The target was the proteic killer suppression protein from Raineyella: MRAVDKRLERLANDDAARTKQLGAQAARRLLLRINELKSCSSEAELRAGPGNWHPVLHDWPGCLAGRVSGDFRIIVELMNDGEPYWLIKEIGHAYEH

The starting nanobody, numbered sequentially along its chain, was: QVQLVESGGGLAKPGGSLRLSCVATGTFRSINIMGWYRQAPGKDRELVAEIFSSGLITYADSVKGRFTISRDDAKNAVYLQMSDLKSEDTAVYYCNILGLPAGGPPHLLYEYWGQGTRVTVSS

Predicted complex (target, then binder):
Amino acid sequence: MRAVDKRLERLANDDAARTKQLGAQAARRLLLRINELKSCSSEAELRAGPGNWHPVLHDWPGCLAGRVSGDFRIIVELMNDGEPYWLIKEIGHAYEH
Amino acid sequence: QVQLVESGGGLAKPGGSLRLSCVATGTFRSINIMGWYRQAPGKDRELVAEIFSSGLITYADSVKGRFTISRDDAKNAVYLQMSDLKSEDTAVYYCNILGLPAGGPPHLLYEYWGQGTRVTVSS
Repeated sequence: MRAVDKRLERLANDDAARTKQLGAQAARRLLLRINELKSCSSEAELRAGPGNWHPVLHDWPGCLAGRVSGDFRIIVELMNDGEPYWLIKEIGHAYEH
Repeated sequence: QVQLVESGGGLAKPGGSLRLSCVATGTFRSINIMGWYRQAPGKDRELVAEIFSSGLITYADSVKGRFTISRDDAKNAVYLQMSDLKSEDTAVYYCNILGLPAGGPPHLLYEYWGQGTRVTVSS
């Protein structure tokens, strides 16, 4: 599992940063999503689990979104550069178009 | 099958003290977060306090300086020492745990909730 930038990497790995930036309830749900990504190596496995993971068609083609809170989502893509890994592309409000 | 067993609630006078306890049954590879939430009549459930396996602690602003959370990993237990109780602290208090049960997938965190223990603060 990897993230596209340092902000996302900190949210994924730092308990204090998560809680400070998201509040306790959203931080807890993000931690659940992060651990689901660590446990699953395929889209089918991830979608079969508890995270309500689903495709995000036009806004994030090829990606899955997991529910964090209200309008907050985590957006991931399954990468395969030799071995499969999840790339975190965004953690934030799902969109204003 | 994990169960959270809460105790220590009851009736208190303003300015009084109570100590809540929660013990998780079963065996865990690890417990990432232990904490307490509360829900007053007509209100949403809110965080009171949480303590991470790293030792990081978070309190709601409304209870800072009055409540103290602690954990005992050997017993799979979390405690909330409540002091200087106020009528606003009247609520059902719920134990919450995020952990890796020994019988579950090795990297999948599970969330557990207690049934709640009632705290009433009145004169």

All structures and binding effects described here were inferred by computation rather than measured.

## Step 1: L108E

Incorporating L108E was predicted to reduce affinity. In the binder's CDR3, Leu108 had rested against target Glu36 and formed a backbone hydrogen bond with target Ser39. The variant could not be placed reliably, possibly because the new carboxylate repelled Glu36. The starting design remained the template, the best design so far.

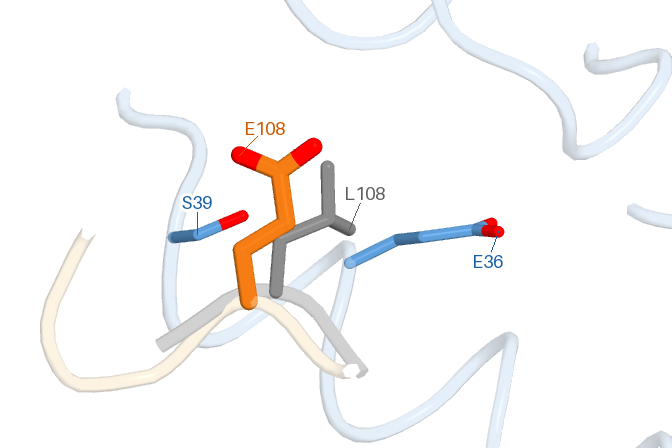
L108E near target Glu36 and Ser39, with the old side chain gray, the new one orange and target residues blue. The close-ups each come from a single predicted structure, whose polar contacts are dashed; the description keeps to bonds found in a majority of the models.

## Step 2: E111M

The binder was changed by E111M, with no net effect on predicted binding. CDR3 Glu111 had formed salt bridges with target Arg28 and Arg29, whereas methionine lay against target Leu32. Arg28 gained contact with binder Ile33 and a salt bridge with binder Glu50, which may have compensated. The template was unchanged.

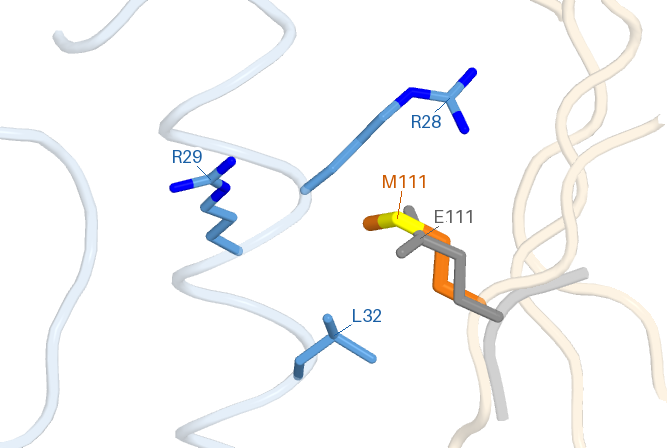
E111M beside target Arg28, Arg29 and Leu32.

## Step 3: L98Y

The L98Y variant lost predicted affinity and was set aside. CDR3 Leu98 had fitted against target Arg28 and Leu32. No dependable binding geometry emerged for tyrosine, whose ring may have been too bulky for this site.

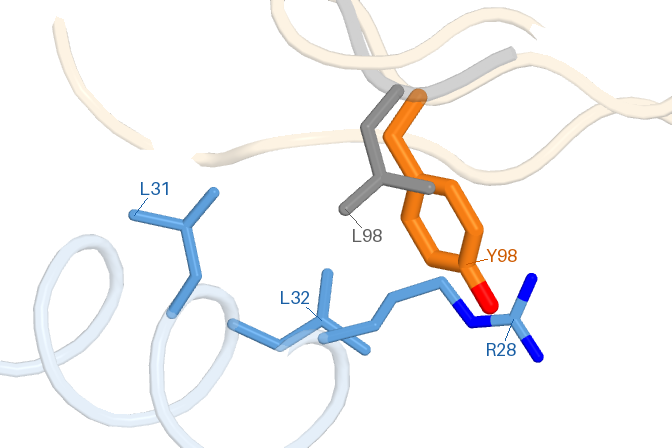
L98Y with target Arg28, Leu31 and Leu32.

## Step 4: L98K

Modelled binding after L98K deteriorated sharply, and the binder's placement was again uncertain. Lysine would bring a positive charge beside target Arg28 and the nonpolar Leu32. Together with the tyrosine result, this suggested a need for a moderately sized hydrophobic side chain, and Leu98 stayed.

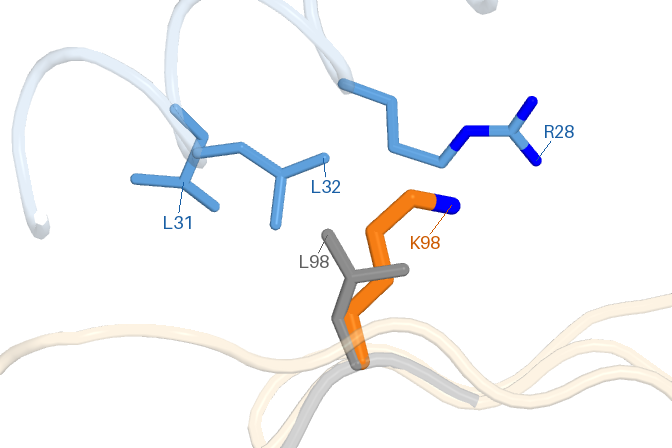
L98K laid onto the template's pose, near target Arg28, Leu31 and Leu32.

## Step 5: L108F

The binder bearing L108F outperformed the template in the predictions and replaced it. Where leucine had met target Glu36 and Ser39, phenylalanine contacted Ser39, Cys40 and Pro50. Binder Leu109 also gained a backbone hydrogen bond to target Asn35. The broader ring probably covered nonpolar surface beyond leucine's reach.

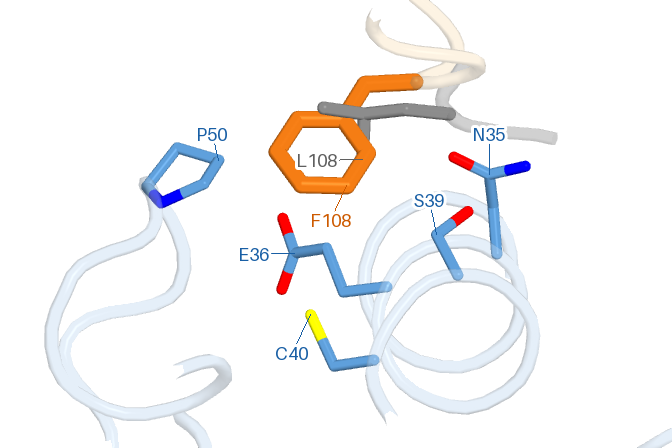
L108F among target Asn35, Glu36, Ser39, Cys40 and Pro50.

## Step 6: L56Y

The binder with L56Y was expected to bind more avidly than the template, and the mutation was carried forward. In CDR2, tyrosine kept leucine's contacts with target Asp15 and Ala16 and extended to Thr19. Binder Ser54 gained a hydrogen bond to Asp15, while framework Leu47 left target Ala24. The added reach appeared to outweigh that loss.

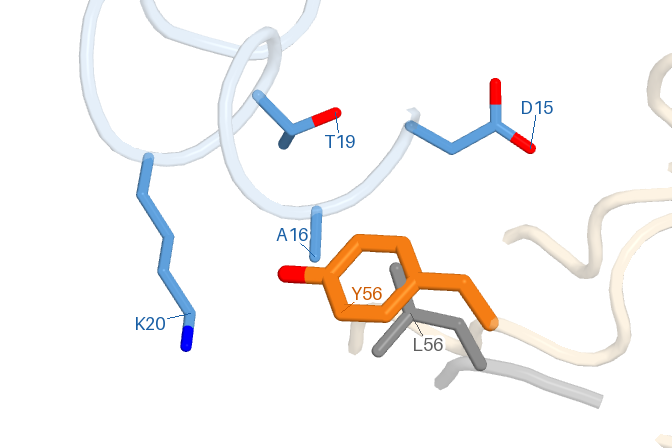
L56Y beside target Asp15, Ala16, Thr19 and Lys20.

## Step 7: F52A, Y56P and F108A

Incorporating F52A, Y56P and F108A was predicted to reduce affinity greatly, and none was kept. Binder Phe52 and Tyr56 had both contacted target Asp15, while Phe108 in this template met target Glu36, Ser39, Cys40, Gly49 and Pro50. No reliable complex was obtained. Three aromatic rings were lost and proline may have distorted CDR2, but these effects could not be separated.

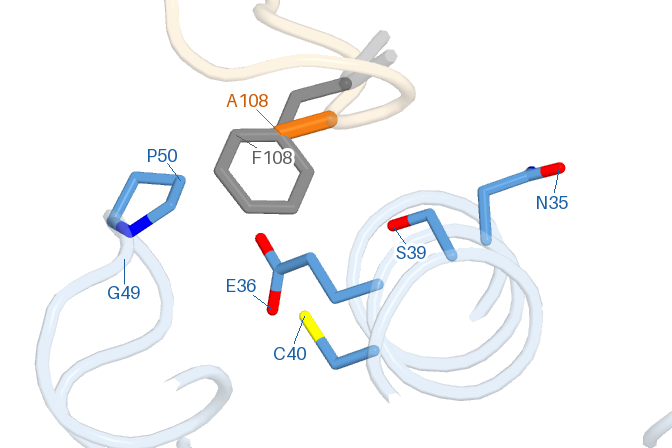
F108A with target Glu36, Ser39, Cys40, Gly49 and Pro50.

## Step 8: G104R

The binder was changed by G104R, and severe impairment of predicted binding followed. Neither residue at this CDR3 position contacted the target steadily, so the effect was presumably indirect. Binder Phe108 lost target Ser39 and Cys40, the backbone hydrogen bond to Ser39 passed from binder His107 to Pro106, and His107 hydrogen-bonded to target Glu45. Replacing a flexible glycine may have reshaped the loop. The template was retained.

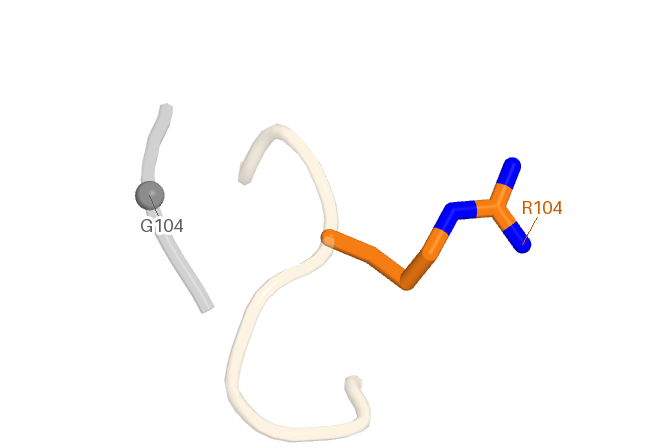
G104R with the template laid onto the new pose and no target residue close enough to draw.

## Step 9: N32L

The N32L variant suffered a large loss of predicted affinity and was dropped. CDR1 Asn32 had only grazed target Leu31. Leucine settled against it, but binder Leu109 lost its backbone hydrogen bond to target Asn35. The new hydrophobic contact may have disturbed the seating of CDR3.

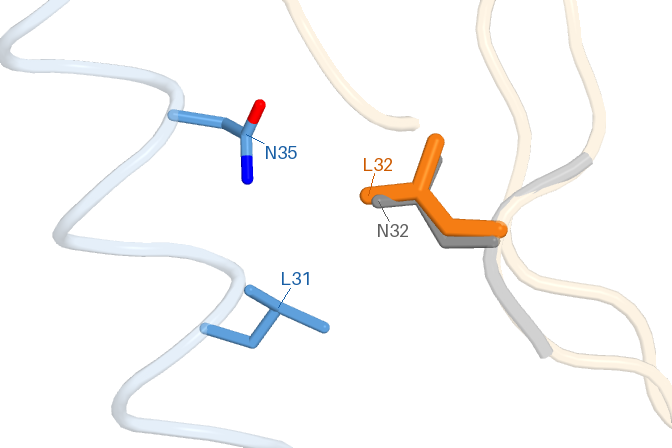
N32L near target Leu31 and Asn35.

## Step 10: Y56K

Computed binding after Y56K deteriorated markedly, so tyrosine stayed. Its ring had spanned target Asp15, Ala16 and Thr19, whereas the lysine variant had no well-defined placement. Any attraction to Asp15 apparently could not replace that broad contact.

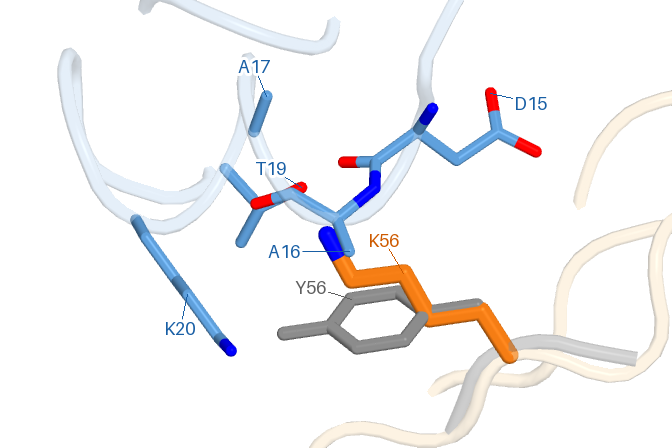
Y56K laid onto the template's pose, near target Asp15, Ala16, Thr19 and Lys20.

## Step 11: N32F, F108N and E111N

The binder bearing N32F, F108N and E111N fell far below the template in the predictions and was discarded. Binder Phe32 pressed against target Leu31, while binder Leu109 lost both that contact and its hydrogen bond to target Asn35, echoing N32L. Asn108 merely brushed target Asn35 and Pro50, and Asn111 offered target Arg28 a hydrogen bond in place of a salt bridge. Any of the three could have contributed.

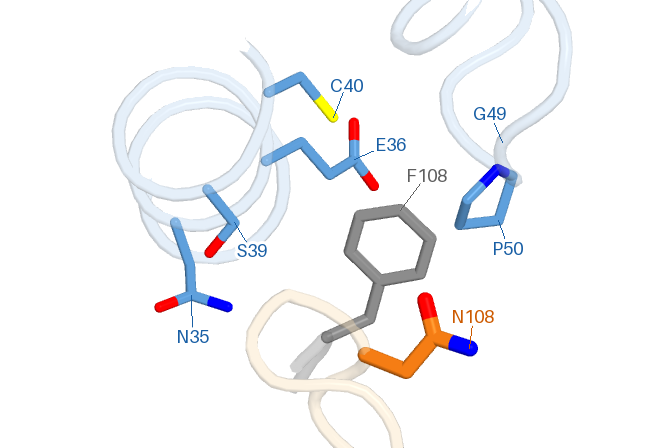
F108N with target Asn35, Glu36, Ser39 and Pro50.

## Step 12: T58N, G99L and G104R

The binder with T58N, G99L and G104R was expected to bind more avidly, and it became the template. CDR2 Asn58 rested on target Thr19, which threonine had scarcely reached. CDR3 residues 99 and 104 still made no steady target contact, although binder Pro106 now met target Ser39. Because G104R alone had been strongly unfavorable, one or both companions presumably offset or altered its effect.

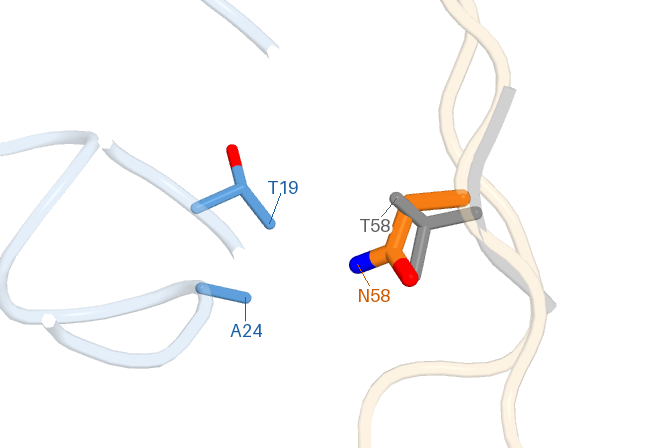
T58N near target Thr19 and Ala24.

## Step 13: S54T, L100D and F108H

Incorporating S54T, L100D and F108H was predicted to reduce affinity severely, and the template stood. Binder Thr54 preserved the hydrogen bond to target Asp15, while Asp100 lost leucine's marginal contact with target Asn35. Of phenylalanine's target contacts, His108 kept only Glu36 and Pro50, and binder Leu109 again lost its hydrogen bond to Asn35. Poorer CDR3 packing was a plausible cause, though no mutation was isolated.

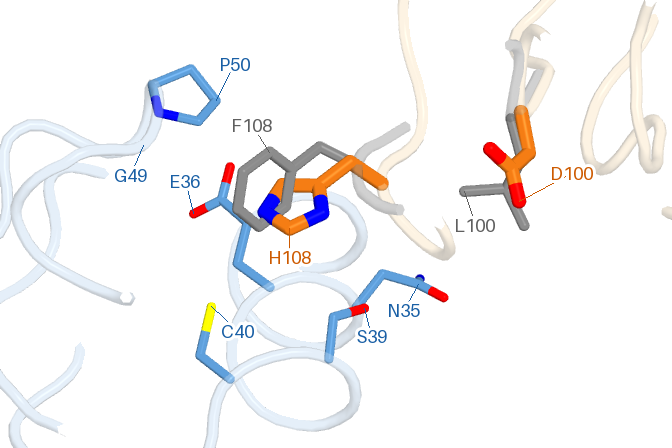
F108H and L100D with target Asn35, Glu36, Ser39 and Pro50.

## Step 14: I33V, L100Q and Y110G

The binder was changed by I33V, L100Q and Y110G, which enhanced predicted binding and gave a new template. CDR1 Val33 retained little of isoleucine's contact with target Leu31, and CDR3 residues 100 and 110 lost faint contacts with target Asn35 and Pro50, respectively.

Elsewhere, binder Arg45 gained a backbone hydrogen bond to target Gln25, and binder Leu47 and His107 met target Ala24 and Lys38, respectively. Binder Glu50 lost a salt bridge with target Arg28, and target Ser39 lost its Pro106 contact and His107 hydrogen bond. The binder seemed to have resettled, but these exchanges did not clearly explain the gain.

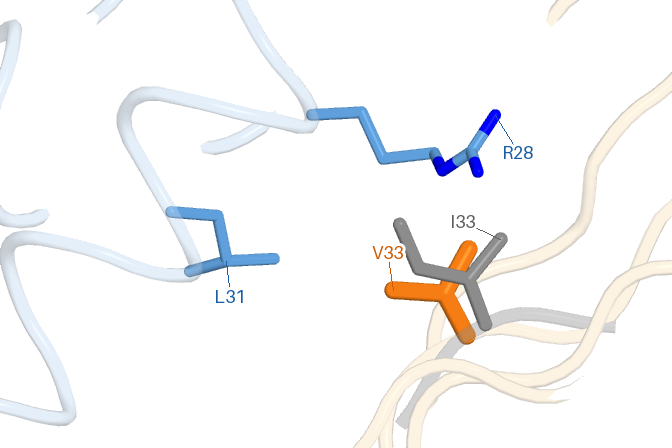
I33V beside target Arg28 and Leu31.

## Step 15: Y56T

The Y56T variant lost predicted affinity and was not adopted. Threonine still contacted target Asp15 and Ala16 but fell short of Thr19, which hydrogen-bonded to binder Glu50 instead. Target Arg28 exchanged binder Glu111 and Trp113 for Val33 and a salt bridge with Glu50. As with leucine and lysine, the missing ring was a likely handicap.

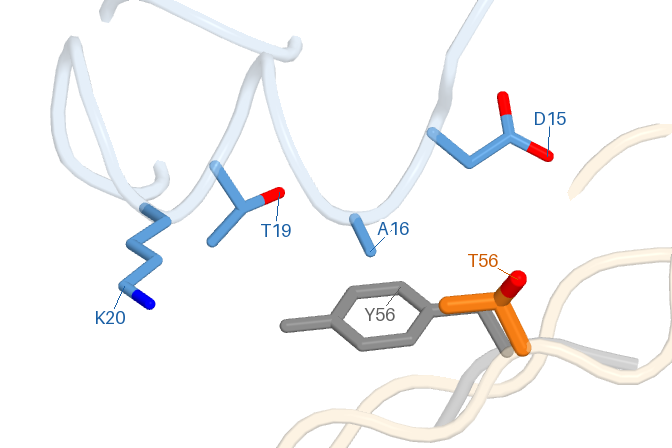
Y56T with target Asp15, Ala16, Thr19 and Lys20.

## Step 16: F52H

Predicted binding after F52H deteriorated, leaving the template in place. CDR2 His52 kept phenylalanine's contact with target Asp15 and added a hydrogen bond to it, but binder Asn58 lost target Thr19. The new bond may not have repaid the cost of removing water from a more polar ring.

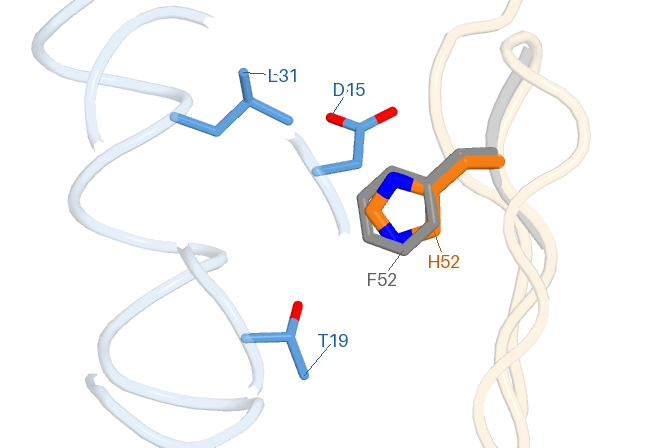
F52H near target Asp15, Thr19 and Leu31.

## The resulting design

The best design overall came from step 14 and was predicted to bind far better than the starting nanobody. It carried I33V, L56Y, T58N, G99L, L100Q, G104R, L108F and Y110G.

Its sequence was: QVQLVESGGGLAKPGGSLRLSCVATGTFRSINVMGWYRQAPGKDRELVAEIFSSGYINYADSVKGRFTISRDDAKNAVYLQMSDLKSEDTAVYYCNILLQPAGRPPHFLGEYWGQGTRVTVSS

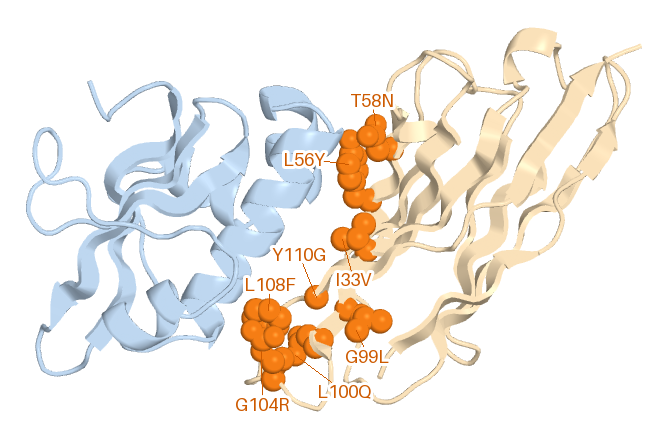
The final complex, with the target pale blue, the binder pale orange and side chains that differ from the start as orange spheres.

The predictions favored aromatic side chains at two sites on the binder: Phe52 and Tyr56 around target Asp15, supported by Ser54 and Asn58, and Phe108 against target Glu36 and Pro50. They also favored an aliphatic Leu98 on target Arg28 and Leu32, with binder Leu109 lying on target Leu31 and Asn35. Arg28 was surrounded by binder Tyr37, Asn96, Glu111 and Trp113, although methionine could stand in at 111 in the starting design.

The predictions disfavored charge or extra bulk at binder position 98, nonaromatic residues at 56, histidine at 52, large hydrophobic residues at 32, and small or polar residues at 108, the last judged mostly from combined mutations. Arginine at 104 was unfavorable on its own and was retained only alongside other changes.